# A nanobody against a methionine-rich face of a glutaredoxin

An arginine stands among exposed methionines on a helix of our target, a glutaredoxin family protein from Eubacteriales, placing a positive charge beside a greasy patch. Lysines and a glutamate flank it, and nearby loops offer serine and threonine hydroxyls.

The target sequence: MKDITVYTSTTCSFCHMVKDYLDSKGLKYTEKNIAEDKEARMEMMKMGFTGVPVVIIGDEKILGYDKAKIDAALED

The starting nanobody (VHH): QVQLQESGGGLVQAGGSLRLSCVASGRTSGIVATVWFRQAPGKERKFVAAIDGDKIAYAESVKGRFTISRDNAKNTVHLQMNSLKPEDTAVYYCHSYDVKYEAFYWGKGTQVTVSS

The predicted pose of the binder on its target:
Amino acid sequence: MKDITVYTSTTCSFCHMVKDYLDSKGLKYTEKNIAEDKEARMEMMKMGFTGVPVVIIGDEKILGYDKAKIDAALED
Amino acid sequence: QVQLQESGGGLVQAGGSLRLSCVASGRTSGIVATVWFRQAPGKERKFVAAIDGDKIAYAESVKGRFTISRDNAKNTVHLQMNSLKPEDTAVYYCHSYDVKYEAFYWGKGTQVTVSS
């Protein structure tokens, strides 16, 4: 089983879409809200990302609600 | 709603110093984090330094040489760059996160060129 982490913010509609998609596949994930969690915010920025959602599946880091990349990362 | 403007770039000899500034204007009260990135020709953009309240982080390649600081009275974040090397040559961009509007802002960049 691959670990899944999703970086989100409170008002982010694409973040909701990612979470809904993962839920629809019965997958568990850790959510880190960068508006509420300064440590998560720093983590995301150090990785070079400048927006949410960011979906981390194993070693793959995916910017945005990119279903094709998410599916590929889950398959690998 | 927010505009970021970088300044302080230029041409400098190896071993020299530059001080970059990122000035925020507009509705800036929600800005909590500012990050410097740099992008060398033909390369991907890379993290340099970040400041978020009292938390500061640096890329390993700049630790001990670069210092990030914030002047809240002027809505300005500085990057003091000492002991510059040719590999520091890049366009430097500032980037900010506004927690109030949950928005990300970018500047247009400032060129730093370090000659050997």

Numbering is sequential along each chain, with no antibody scheme. Every structure here, and every gain, loss or tie, is a computed estimate rather than a measurement.

Initially, the binder's CDR1 and CDR2 cover the target helix around Arg41, Met42 and Met45. Its framework aromatics meet target Lys46, Gly48 and Thr50, while Glu102 in CDR3 hydrogen-bonds to target Ser9, Thr10 and Thr11. Each mutant is made from, and compared with, the best design so far: the baseline.

## 1. Y97W+V99A+F104G

In CDR3, Tyr97 lies against target Ile34, Arg41 and Met45, Val99 against Ala35, and Phe104 against Ile34, Met44, Thr50 and Gly51. With all three replaced, computed binding goes down. No reliable pose emerges to show which change is responsible, and the starting design stays.

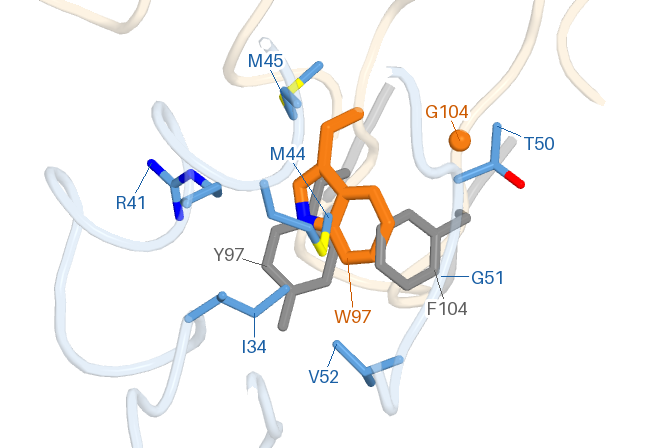
Y97W and F104G near target Ile34, Arg41, Met45 and Thr50, with old side chains gray, new ones orange and target residues blue. Here and below, any dashes link polar atoms that lie close in one sampled model; a bond that most other predictions lack is treated as absent in the text.

## 2. I56L

The binder's Ile56, in CDR2, has no lasting contact with the target. Computed binding is essentially unchanged. Leucine finds no partner either, so this conservative swap probably goes unnoticed at the interface, and it is not kept.

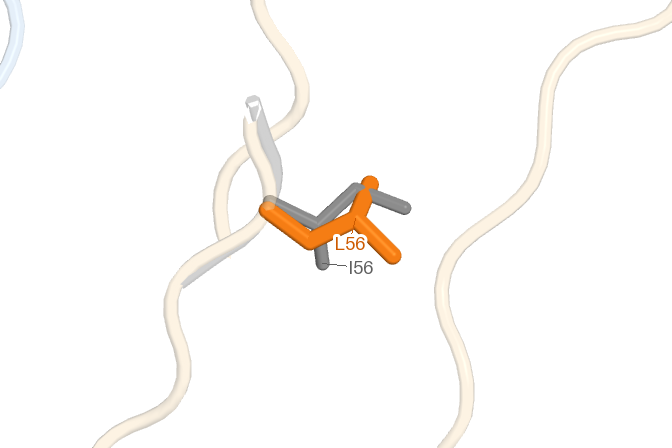
I56L, with no target residue near enough to draw.

## 3. K55L

Lys55 in CDR2 rests on target Lys38 and Glu39, forming a salt bridge with the latter. Computed binding goes up, and K55L enters the baseline. Leucine gives up the salt bridge but keeps both neighbours and also reaches target Met42. Nonpolar packing, perhaps with less repulsion from Lys38, seems to outweigh the ion pair.

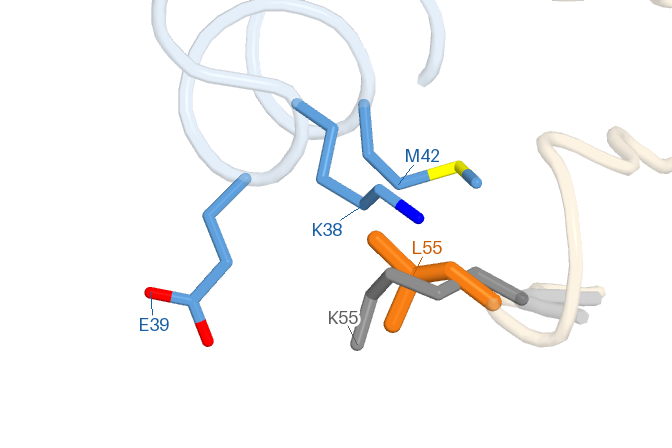
K55L beside target Lys38, Glu39 and Met42.

## 4. F104T

The ring of binder Phe104 spans target Ile34, Met44, Thr50 and Gly51. Exchanging it for threonine leaves computed binding about level, and the baseline stands. Thr104 only grazes target Thr50, which suggests that the ring contributes less than its broad footprint implies.

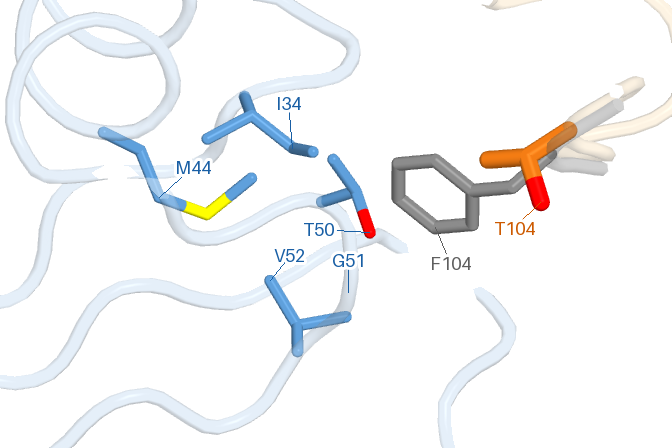
F104T with target Ile34, Met44, Thr50 and Gly51.

## 5. V32T+G53L+F104L

Val32 in CDR1 leans on target Arg41, Gly53 in CDR2 brushes Lys38, and Phe104 covers the patch between Ile34 and Thr50. Computed binding goes down sharply.

Thr32 now hydrogen-bonds to target Arg41, Leu53 still only skims Lys38, and Leu104 meets Met45, Thr50 and Gly51. Binder Phe37 trades target Thr50 for Lys46 and Met47, while binder Ala57 loses Met42 and Lys46. The nanobody appears to have shifted, though no single change can be blamed.

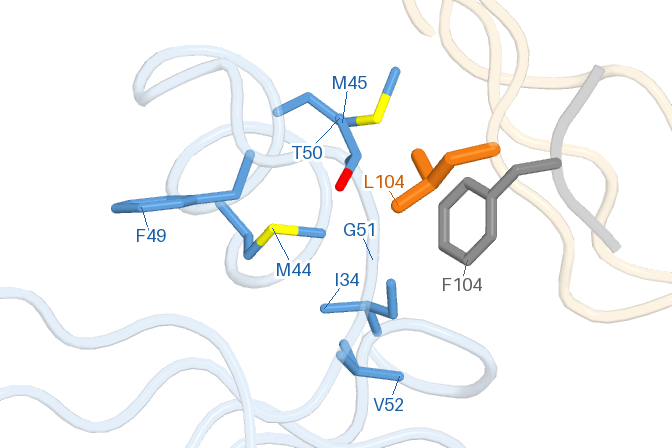
F104L among target Ile34, Met44, Met45, Thr50 and Gly51.

## 6. L55E+A57Y+F104W

Leu55 touches target Lys38, Glu39 and Met42, its CDR2 neighbour Ala57 touches Met42 and Lys46, and Phe104 lies by Ile34 and Thr50. Here computed binding goes down.

Tyr57 and Trp104 retain their predecessors' partners, and the tryptophan adds target Met45, but Glu55 hardly reaches even Lys38. A carboxylate near target Glu39 and Met42 is a plausible liability, although the larger rings may also cost something.

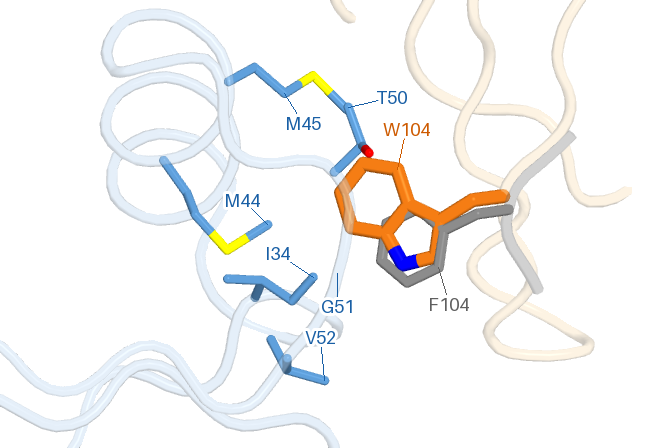
F104W alongside target Ile34, Met44, Met45 and Thr50.

## 7. D52W+D54E+L55H

In the baseline's CDR2, Asp52 forms a salt bridge with target Arg41 and Asp54 with Lys38, while Leu55 lies along the same helix. Computed binding goes down a long way, and the complex cannot be placed with confidence. Putting an indole where the arginine's charge partner sat could be the cause, but there are no contacts to confirm it.

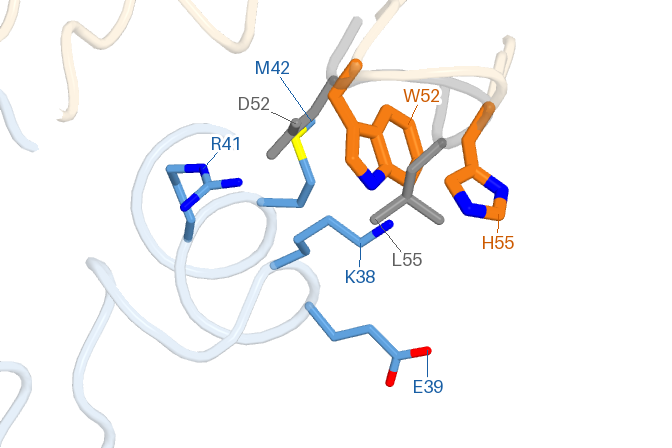
D52W and L55H near target Lys38, Glu39, Arg41 and Met42.

## 8. L55F+A57F+F104M

Binder Leu55 and Ala57 share target Met42, and Phe104 sits against Ile34, Met44 and the Thr50 loop. This combination sends computed binding steeply down. The model settles on no dependable arrangement, so crowding of the helix by the new CDR2 rings is only a guess.

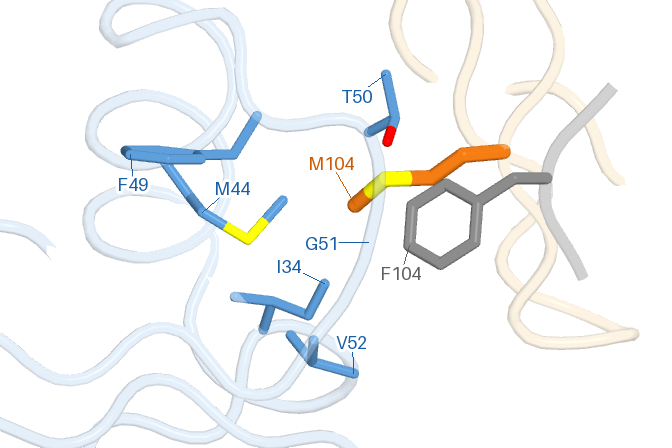
F104M with target Ile34, Met44, Phe49 and Thr50.

## 9. A57S+F104G

The methyl of Ala57 contacts target Met42 and Lys46, while the Phe104 ring reaches from Ile34 to Gly51. Computed binding goes down, leaving the K55L design as the baseline.

Ser57 hydrogen-bonds to target Lys46, and Gly104 makes a backbone-to-backbone hydrogen bond with Thr50. Elsewhere, binder Phe37 moves from target Thr50 to Lys46, Val99 leaves Ala35, and Glu102 no longer rests on Ser9. The new polar bonds apparently fail to pay for this rearrangement.

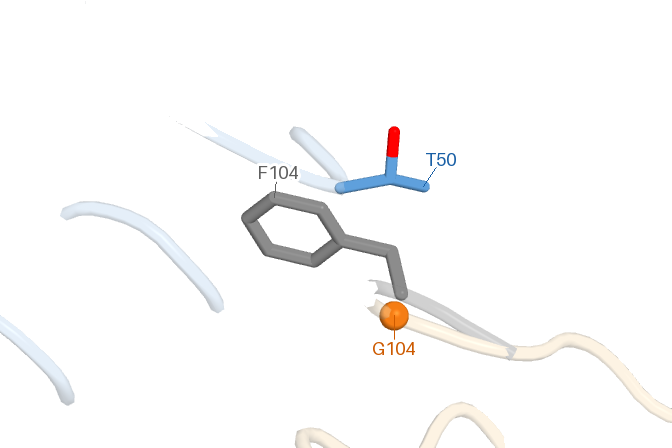
F104G by target Thr50, with the old binder superimposed on the new pose.

## 10. S29E+A33M+K100R

Ala33 in CDR1 touches target Met45, whereas Ser29 in CDR1 and Lys100 in CDR3 have no regular partners. Computed binding goes up strongly, and all three changes join the baseline.

Met33 stretches across target Arg41, Met42 and Met45, and binder His95 and Phe104 also gain contact with Met45. A flexible, nonpolar side chain suits this surface, making A33M the likeliest contributor. It is not tested alone, however, and Glu29 and Arg100 could act indirectly despite making no persistent contact.

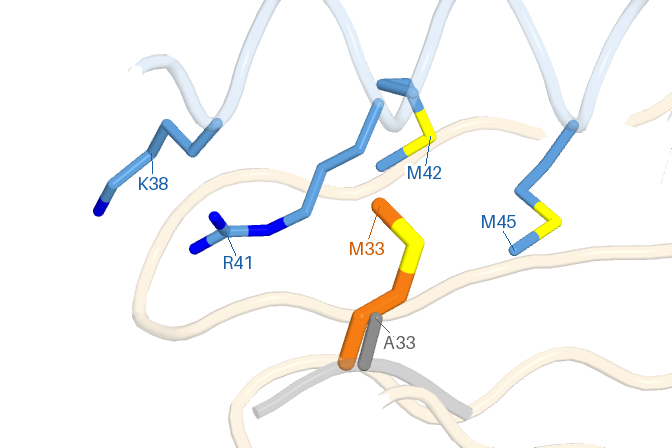
A33M with target Lys38, Arg41, Met42 and Met45.

## 11. D52E

Binder Asp52 lies against target Lys38 and pairs with Arg41. With the longer acid, computed binding holds about steady. Glu52 preserves both interactions, although binder Met33 loses target Met45 and Asp54 loses its bridge to Lys38. Charge seems to matter more here than exact length. The baseline keeps aspartate.

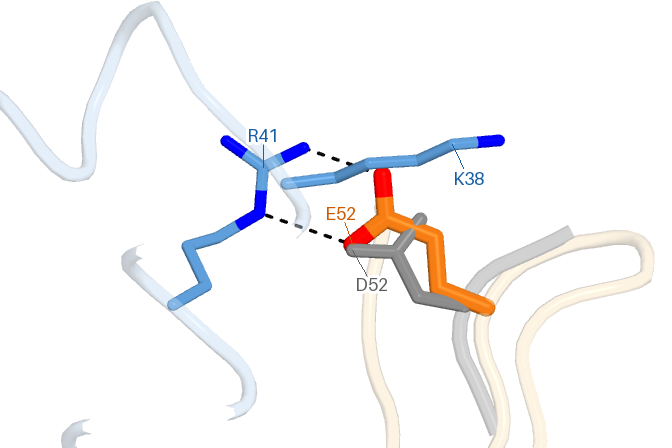
D52E beside target Lys38 and Arg41.

## 12. L55M+Y97H+V99I

Leu55 covers target Lys38, Glu39 and Met42; Tyr97 now touches Ile34, Ala35 and Arg41; and Val99 meets Ala35. Computed binding goes down markedly.

Met55 keeps the leucine's partners, but His97 holds only target Ile34, and Ile99 merely skims Ala35 and Arg41. Binder Glu102 and Phe104 lose target Ala35 and Met44, respectively. The pattern points to a loosened CDR3, without separating the changes.

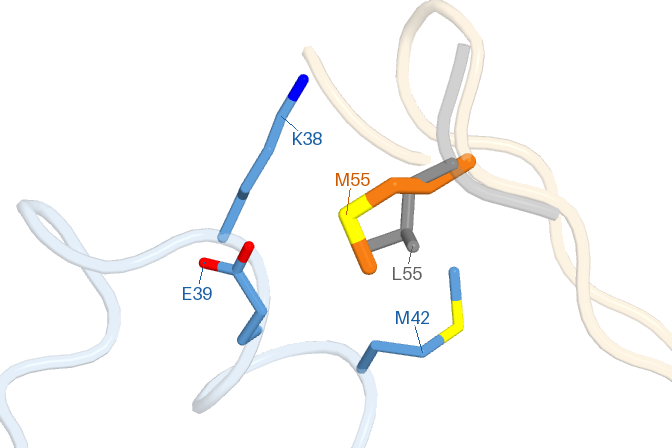
L55M near target Lys38, Glu39 and Met42.

## 13. L55T+Y97V+F104N

Binder Leu55 lies on the target helix, Tyr97 spans Ile34, Ala35 and Arg41, and Phe104 covers Ile34, Met44, Met45 and the Thr50 loop. With smaller residues at each position, computed binding goes far down.

Thr55 loses target Glu39, Val97 touches only Met45, and Asn104 scarcely reaches Thr50. Binder Asp54 also loses its salt bridge, and Glu102 its bond to the backbone of target Thr10. Thinner packing in several places probably unsettles these polar contacts too.

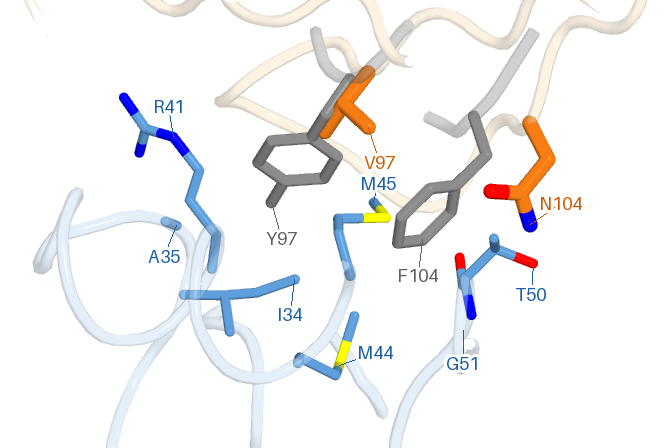
F104N and Y97V among target Ile34, Arg41, Met45 and Thr50.

## 14. D52L+A57Q

Binder Asp52 supplies the countercharge for target Arg41, and Ala57 nestles against Met42 and Lys46. Computed binding goes down heavily.

Gln57 keeps target Met42 and hydrogen-bonds to Lys46, but Leu52 makes only glancing contacts and cannot form the salt bridge. Binder Asp54 and Leu55 both let go of target Lys38. Loss of the acid is the natural suspect, though the bulkier Gln57 may contribute.

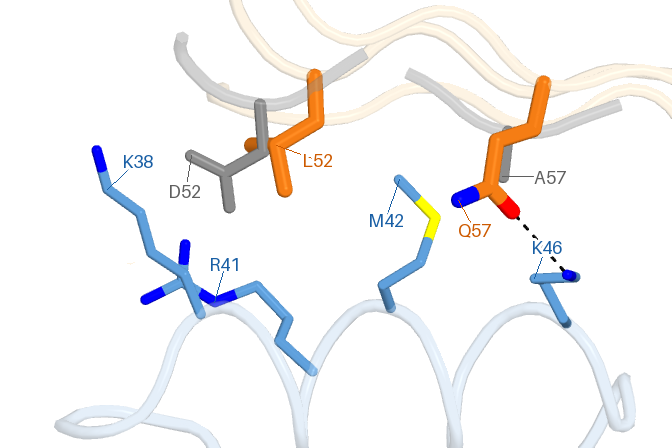
D52L and A57Q with target Lys38, Arg41, Met42 and Lys46.

## 15. A50W+L55F

Ala50 in CDR2 sits against target Met42, which Leu55 also touches along with Lys38 and Glu39. Computed binding goes down by a wide margin. There is no trustworthy pose to inspect, but a space that fits a methyl group may well be too tight for tryptophan, particularly with another ring nearby.

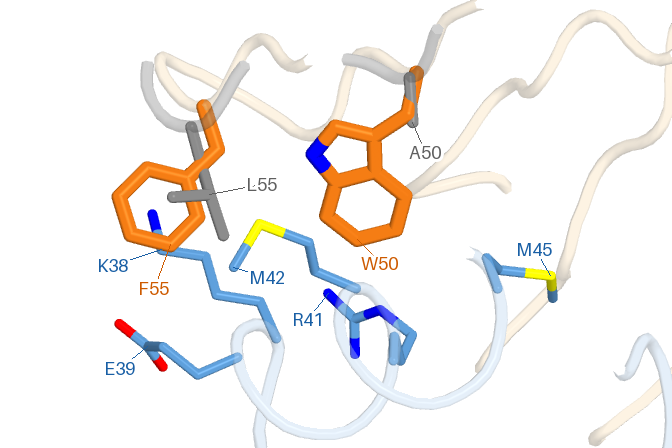
L55F and A50W near target Lys38, Glu39, Met42 and Met45.

## 16. D52W+A57V

Binder Asp52 engages target Lys38 and Arg41, while Ala57 meets Met42 and Lys46 further along the helix. Computed binding goes sharply down, with no well-defined complex. Every mutant lacking an acid at binder position 52 has fared much worse, consistent with an important salt bridge, although each carries other changes too.

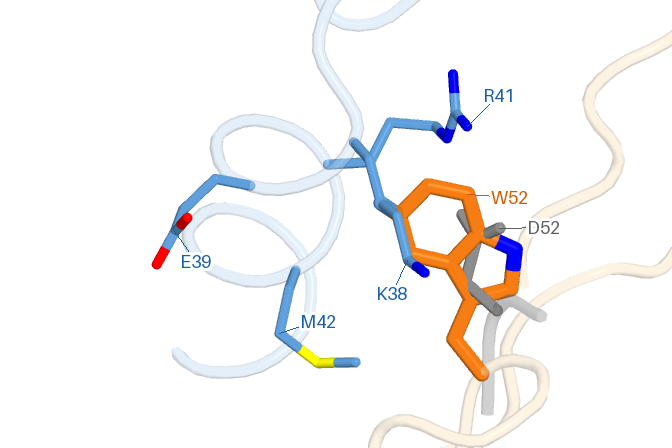
D52W with target Lys38, Glu39, Arg41 and Met42.

## 17. V99A+F104G

In CDR3, Val99 touches target Ala35, and Phe104 contacts Ile34, Met44, Met45, Thr50 and Gly51. Computed binding goes up, and both changes are kept.

Ala99 only brushes target Ala35 and Arg41, and Gly104 has no stable partner, so the contacts do not explain the gain. The same pair appears in mutant 1, which also carries Y97W and starts from an earlier baseline. Either difference could account for the opposite outcome.

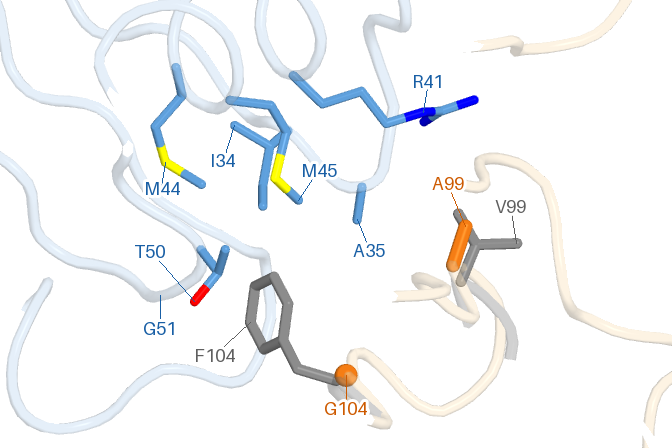
F104G and V99A with target Ile34, Ala35, Arg41, Met44 and Thr50.

## The resulting design and what the target favors

The best design is mutant 17, which carries S29E+A33M+K55L+V99A+K100R+F104G and has computed binding far above that of the starting nanobody.

Its sequence: QVQLQESGGGLVQAGGSLRLSCVASGRTEGIVMTVWFRQAPGKERKFVAAIDGDLIAYAESVKGRFTISRDNAKNTVHLQMNSLKPEDTAVYYCHSYDARYEAGYWGKGTQVTVSS

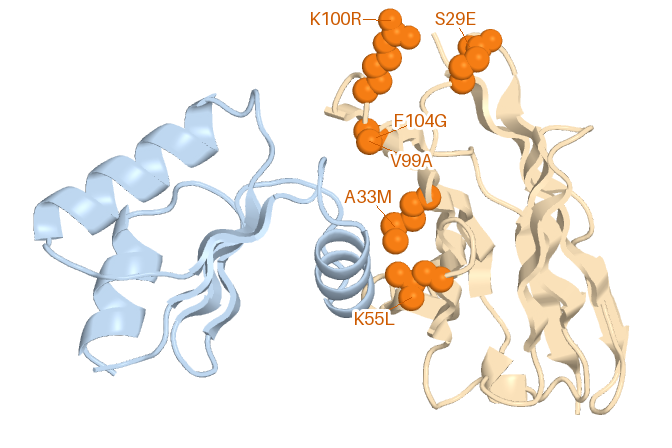
The whole final complex, with the target pale blue, the binder pale orange and side chains that differ from the start as orange spheres.

The predictions favor nonpolar cover for target Met42 and Met45, with acids for the basic residues beside them. On the binder, that means leucine rather than lysine at 55, the only gain traced to a single change, and probably methionine at 33. Position 52 appears to need aspartate or glutamate opposite target Arg41. Binder Asp54 pairs with target Lys38, though that bridge can lapse at little apparent cost.

In CDR3, the modelled interface relies on Tyr97 against target Ile34 and Arg41, and on Glu102 bonding to the loop from Ser9 to Thr11. Binder Val35, Phe37, Phe47, His95 and Trp106 complete the packing from target Met45 to Thr50, although they, like Glu102, are never varied. A ring at binder position 104 is dispensable, and small residues at 99 and 104 can be favorable depending on the rest of the sequence.

The predictions disfavor mutants that remove the acid at binder position 52, replace Tyr97, or enlarge Ala50 or Ala57. Those warnings all come from combined changes, but the safest reading is to keep the acid, the tyrosine and both alanines, and to add flexible aliphatic contact over the target's methionines.